How does a binder grip a surface where a small nonpolar patch sits among charged and polar groups? On this DNA-binding transcriptional regulator of the ArsR family, a helix presents leucine and valine between arginines, while nearby loops offer glutamines, a glutamate and bare backbone. The binder, a nanobody, has to suit both kinds of chemistry. All structures and binding effects here are computed, not measured.

Target: MSPRTPSKRQGPGKRQRSYAPVFAALGDRTRLSLVVRLSGGQPQSIAQLTEGSPLTRQAITKHLRVLESVGIVHAVRNGRENLFEFNPQPLEEMKRYLDLVSQQWDQALGRLKSFVEE

Starting nanobody: DVQLVESGGGLVQPGGSLRLSCAASGFTSSIFFMSWFRQAPGKEREFIGAIDLIVGTTYYADSEKGRFTISRDNSKNTLYLQMNSLRPEDTAVYYCAAGRNNYLRNPEAYGYWGQGTLVTVSS

Predicted starting complex, target first:
Amino acid sequence: MSPRTPSKRQGPGKRQRSYAPVFAALGDRTRLSLVVRLSGGQPQSIAQLTEGSPLTRQAITKHLRVLESVGIVHAVRNGRENLFEFNPQPLEEMKRYLDLVSQQWDQALGRLKSFVEE
Amino acid sequence: DVQLVESGGGLVQPGGSLRLSCAASGFTSSIFFMSWFRQAPGKEREFIGAIDLIVGTTYYADSEKGRFTISRDNSKNTLYLQMNSLRPEDTAVYYCAAGRNNYLRNPEAYGYWGQGTLVTVSS
């Protein structure tokens, strides 16, 4: 059967396990747009994020919850309002993953070059 | 140096259409949005809509009810505003703005502005 077996996690911090959900959360045009908008600095409410959008408030909320589930955004309370603010940490971790894979590929090309030149 | 130059304004009859252009140059990596605003005499600048420059998503003020369309040339730094079913209340100076704006409708959040182009809707 599938070799994919759920493993017991001993605690937080297994970076390899957290990458896939973050990539999946960003695999949507609306969520990419929300991240661009929120990464501009100031927290925004659902009403502000919905203003001008062709999507309903309900749809925007659903997208924000997906981003929240992977830590890309956080709900914060400011008086009577719930705001969402951007958290860059999951994206920095994804960047490190991509750099690692790219570096391994560069090293593999280097080994191939050395073999051929032998 | 960021520069924004609007064009395409003029006199148009009620019910008519007009397409405004905003030629942009000198953009830096800190420019994420371009927007259209307008200002009628004696009024505050009013948000019309915006486009994000990363994903291409457009945003519109609810008051336009689908009469206006923002678009961007794929290969150019030119923003367009297509205005249909124009009314005398649409008479205003129309401005193009650019910035790293996380409050899209707040004019103070935009760092760069064009000089504006006048649109007059009159019989």

Numbering runs sequentially along each chain, without an antibody scheme. Each step mutates the baseline, the best design so far.

## Step 1: V55I+R100I

V55I+R100I ranks far worse than the start. In the binder's CDR2, Val55 rests against target Arg29 and Leu32, with a backbone hydrogen bond to Arg29, while Arg100 in CDR3 grazes target Ser39 and Gly40. The variant has no reliable modelled placement, and the effects of added bulk and lost charge cannot be separated.

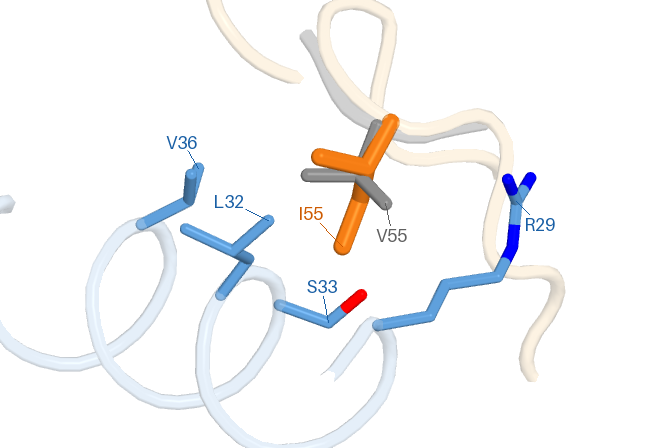
V55I laid onto the baseline pose near target Arg29 and Leu32, with the old side chain gray, the new one orange and target residues blue. Only one of the repeated predictions is pictured each time, with dashes for its possible hydrogen bonds; the text follows the consensus of the predictions, so the two can differ.

## Step 2: Y103W

Y103W leaves computed binding about level and is not kept. Binder Tyr103 lies against target Gln42 and hydrogen-bonds to the Pro43 backbone, whereas tryptophan only brushes Gln44 and Gln48. Elsewhere, new hydrogen bonds to target Arg29 and Arg37 may offset lost packing.

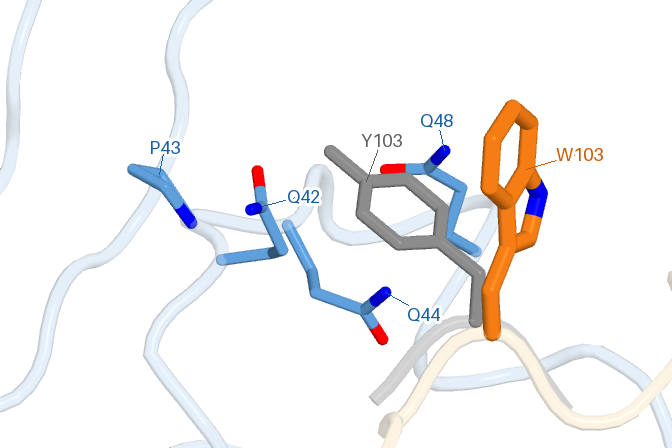
Y103W beside target Gln42, Pro43, Gln44 and Gln48.

## Step 3: D52S+R100Q

The calculation strongly disfavors D52S+R100Q. Binder Asp52 only skims target Ser33 and Val36, and Arg100 is similarly peripheral, yet no dependable pose emerges. Both mutations remove a charge, but these light contacts do not explain the drop.

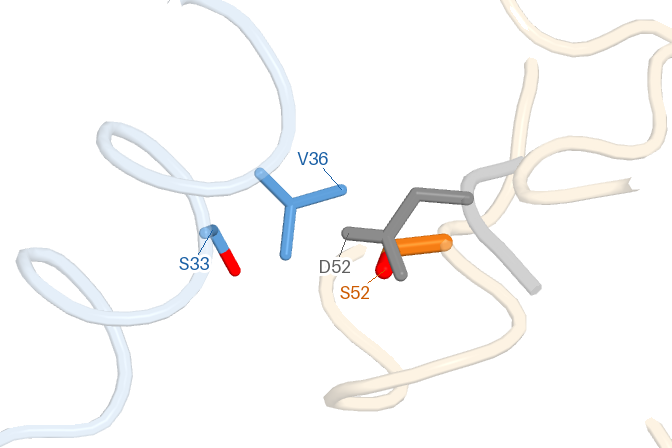
D52S near target Ser33 and Val36.

## Step 4: R105I

R105I ranks better and becomes the baseline. Arg105 in the binder's CDR3 forms a salt bridge with target Glu51; isoleucine gives that up but still leans on the glutamate. An exposed salt bridge often barely repays the cost of shedding water, so packing alone may be the better bargain.

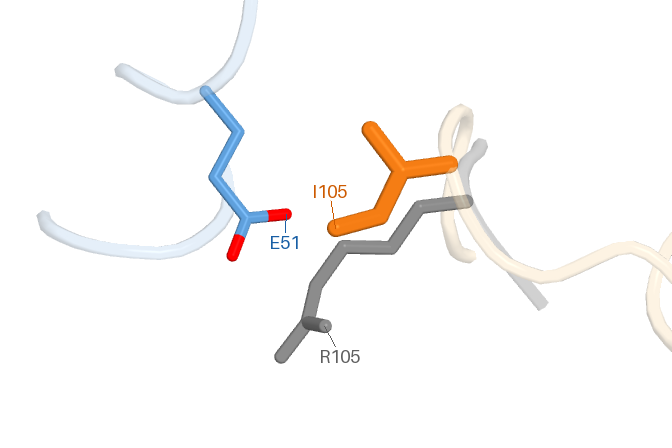
R105I next to target Glu51.

## Step 5: F32V+Y59T

With F32V+Y59T, computed binding goes down sharply. Binder Phe32 in CDR1 covers target Gly40, and Tyr59 in CDR2 spans target Arg37, Gly52 and Ser53. The variant cannot be placed with confidence. Short, branched side chains probably lack the reach of these rings, though either mutation could be responsible.

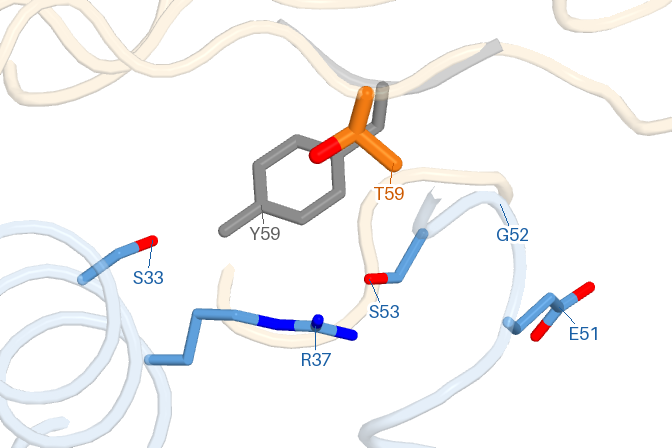
Y59T among target Arg37, Gly52 and Ser53.

## Step 6: F33W

F33W ranks far below the baseline. Binder Phe33 sits against Val36 and Arg37 on the target helix, and tryptophan yields no trustworthy complex. Since both side chains are aromatic, the likely problem is fitting the larger ring.

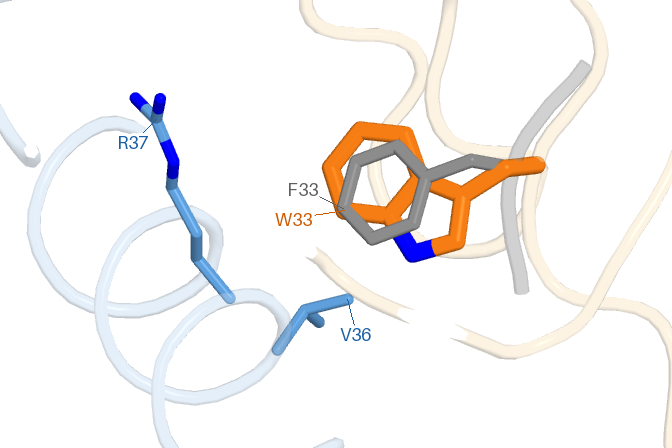
F33W at target Val36 and Arg37.

## Step 7: F32L+N102T

Computed binding goes up with F32L+N102T, and both mutations carry forward. Binder Leu32 trades the ring's packing on target Gly40 for light contact with Val36, Ser39 and Gly40.

Binder Asn102 touches target Gln42 and bonds to Gln44 through its backbone. Threonine also bonds to Gln44, but settles against target Arg37, with hydrogen bonds involving each partner's backbone. That engagement may explain the gain, although neither mutation is tested alone.

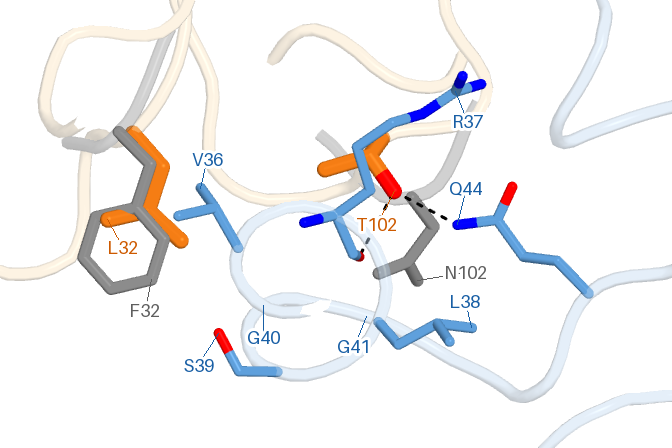
F32L+N102T around target Val36, Arg37, Gly40 and Gln44.

## Step 8: G56D+L104D

G56D+L104D is heavily disfavored. Binder Gly56 lies at the edge of target Arg29, and binder Leu104 rests on target Arg37. Aspartates might seem natural partners for arginines, but no credible pose results. Losing glycine's flexibility or leucine's nonpolar surface may outweigh any charge attraction.

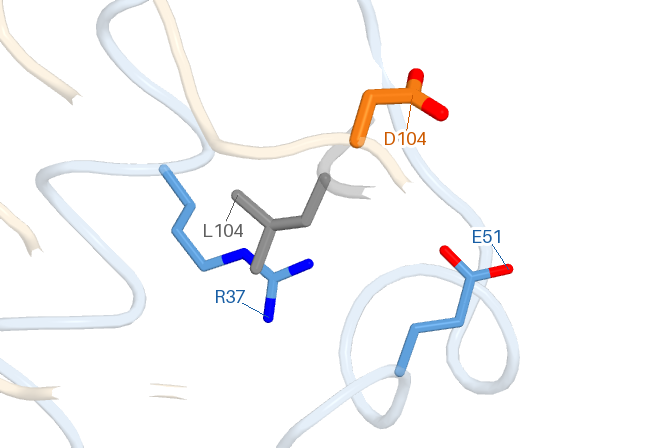
L104D laid onto the baseline pose near target Arg37 and Glu51.

## Step 9: L32S+F33D

L32S+F33D sends computed binding far down. In the baseline, binder Leu32 lightly touches the end of the target helix, while Phe33 covers target Val36 and Arg37. The variant has no convincing placement, plausibly because small polar groups strip away this nonpolar cover.

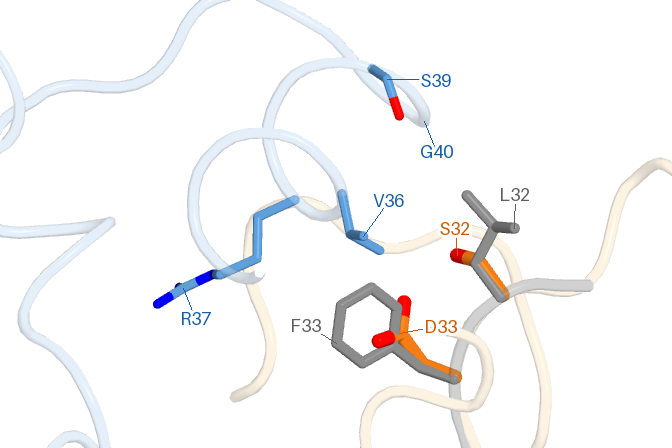
L32S+F33D laid onto the baseline pose by target Val36, Arg37, Ser39 and Gly40.

## Step 10: I54W

I54W ranks much worse. Tryptophan contacts target Val36 just as isoleucine does, while binder Asp52 exchanges its packing on Val36 for a hydrogen bond to target Ser33. The bulky ring may disturb CDR2, but these modest shifts hardly account for so large a loss.

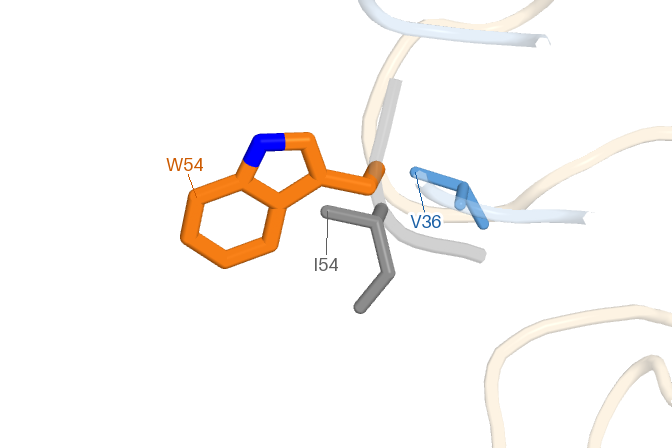
I54W against target Val36.

## Step 11: V55E+G56E

The calculation puts V55E+G56E far behind the baseline. Binder Val55 normally meets target Arg29 and Leu32, with Gly56 just reaching Arg29; with glutamates, the pose is uncertain. A charge beside the target's leucine could be costly, as could a side chain where glycine had none.

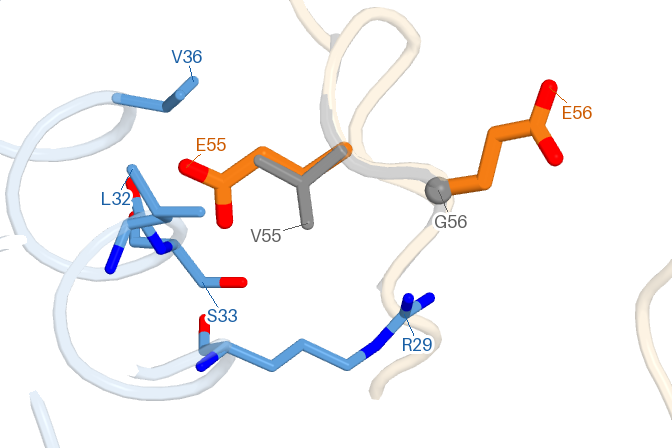
V55E+G56E laid onto the baseline pose near target Arg29 and Leu32.

## Step 12: R100Q+T102E

Computed binding falls steeply with R100Q+T102E. In this baseline, binder Arg100 hydrogen-bonds to the backbone of target Gly40, and Thr102 bonds to target Arg37 and Gln44. No reliable complex is predicted. Glutamine has less reach than arginine, and glutamate lacks threonine's hydrogen-bond donor, so either could undo these links.

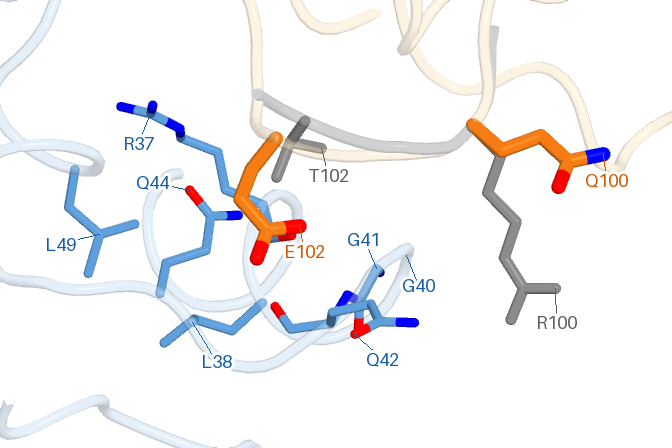
R100Q+T102E laid onto the baseline pose near target Arg37, Gly40 and Gln44.

## Step 13: T102G+Y103W

T102G+Y103W is favored and becomes the baseline. Binder Gly102 holds target Arg37 and Gln44 through backbone hydrogen bonds alone. Trp103 keeps tyrosine's packing against target Gln48 but drops its contacts with Pro43 and Gln44, and binder Asn101 gains a hydrogen bond to target Gln42.

Y103W alone is neutral in step 2, so glycine may help the loop seat the larger ring. The baseline has changed since then, however, which leaves the credit unsettled.

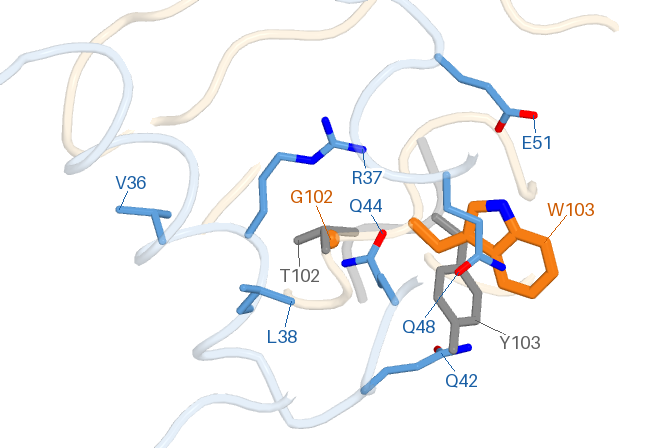
T102G+Y103W among target Arg37, Gln42, Gln44 and Gln48.

## Step 14: G102L+W103Y

G102L+W103Y ranks far worse. Binder Leu102 lies along target Gly40, Gly41 and Gln42, retaining the backbone bond to Gln44 but losing the one to Arg37. Tyr103 meets target Gln44 and Gln48, and binder Asn101 loses its bond to Gln42. Earlier baselines tolerate tyrosine, which makes leucine's bulk the likelier cause.

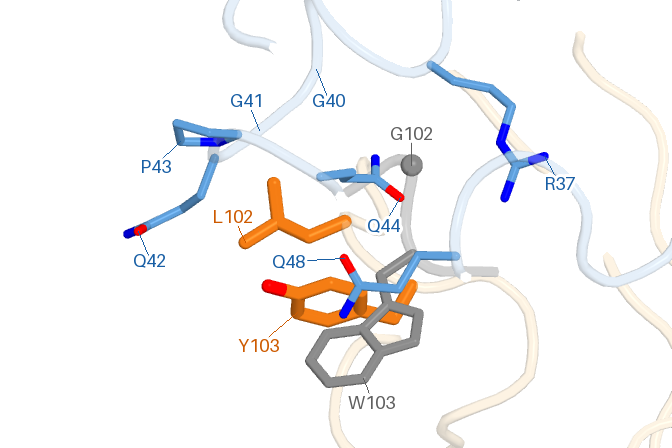
G102L+W103Y near target Arg37, Gly40, Gln42, Gln44 and Gln48.

## Step 15: V55L

V55L ranks about the same, so valine stays. Leucine preserves the backbone bond to target Arg29, while its packing shifts from target Arg29 and Leu32 to Leu32, Ser33 and Val36. This looks like an even exchange along the helix.

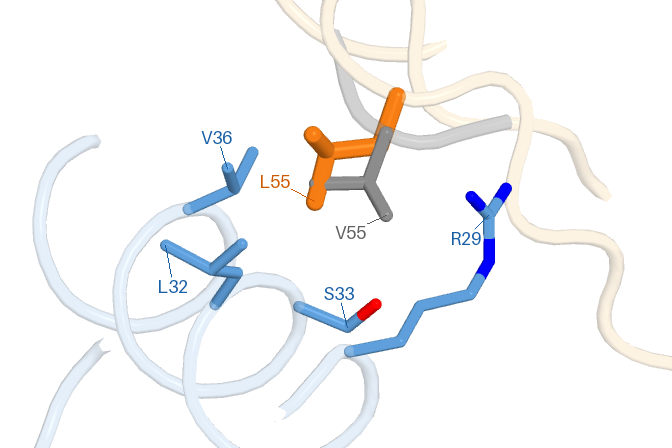
V55L beside target Arg29, Leu32, Ser33 and Val36.

## What the target wants

The best design comes from step 13 and carries F32L+N102G+Y103W+R105I. It ranks far better than the start, with moderate confidence in its predicted interface.

Final nanobody: DVQLVESGGGLVQPGGSLRLSCAASGFTSSILFMSWFRQAPGKEREFIGAIDLIVGTTYYADSEKGRFTISRDNSKNTLYLQMNSLRPEDTAVYYCAAGRNGWLINPEAYGYWGQGTLVTVSS

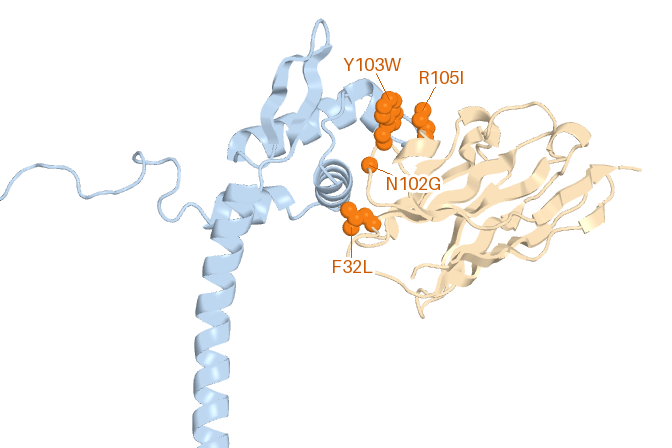
The final complex, with the target pale blue, the binder pale orange and side chains that differ from the start as orange spheres.

The predictions favor moderately sized nonpolar side chains over the target helix. Binder Leu32, Phe33 and Ile54 cover target Val36, valine or leucine at 55 meets target Leu32, and binder Phe33, Tyr59 and Leu104 surround target Arg37. Hydrogen bonds complete this face, from binder Thr57 to target Ser33 and from the binder backbone at 55, 56 and 60 to target Arg29 and Gly52.

In CDR3, the favored combination is a small residue at 102 whose backbone reaches target Arg37 and Gln44, an aromatic ring at 103 against Gln48, and isoleucine over arginine at 105 beside Glu51.

The calculation disfavors tryptophan at binder positions 33 and 54. Variants that add acidic residues, replace Arg100 or shorten Tyr59 also rank far worse, though always as paired mutations. Even around the target's arginines, the predictions lean toward close packing and backbone hydrogen bonds over simple charge matching.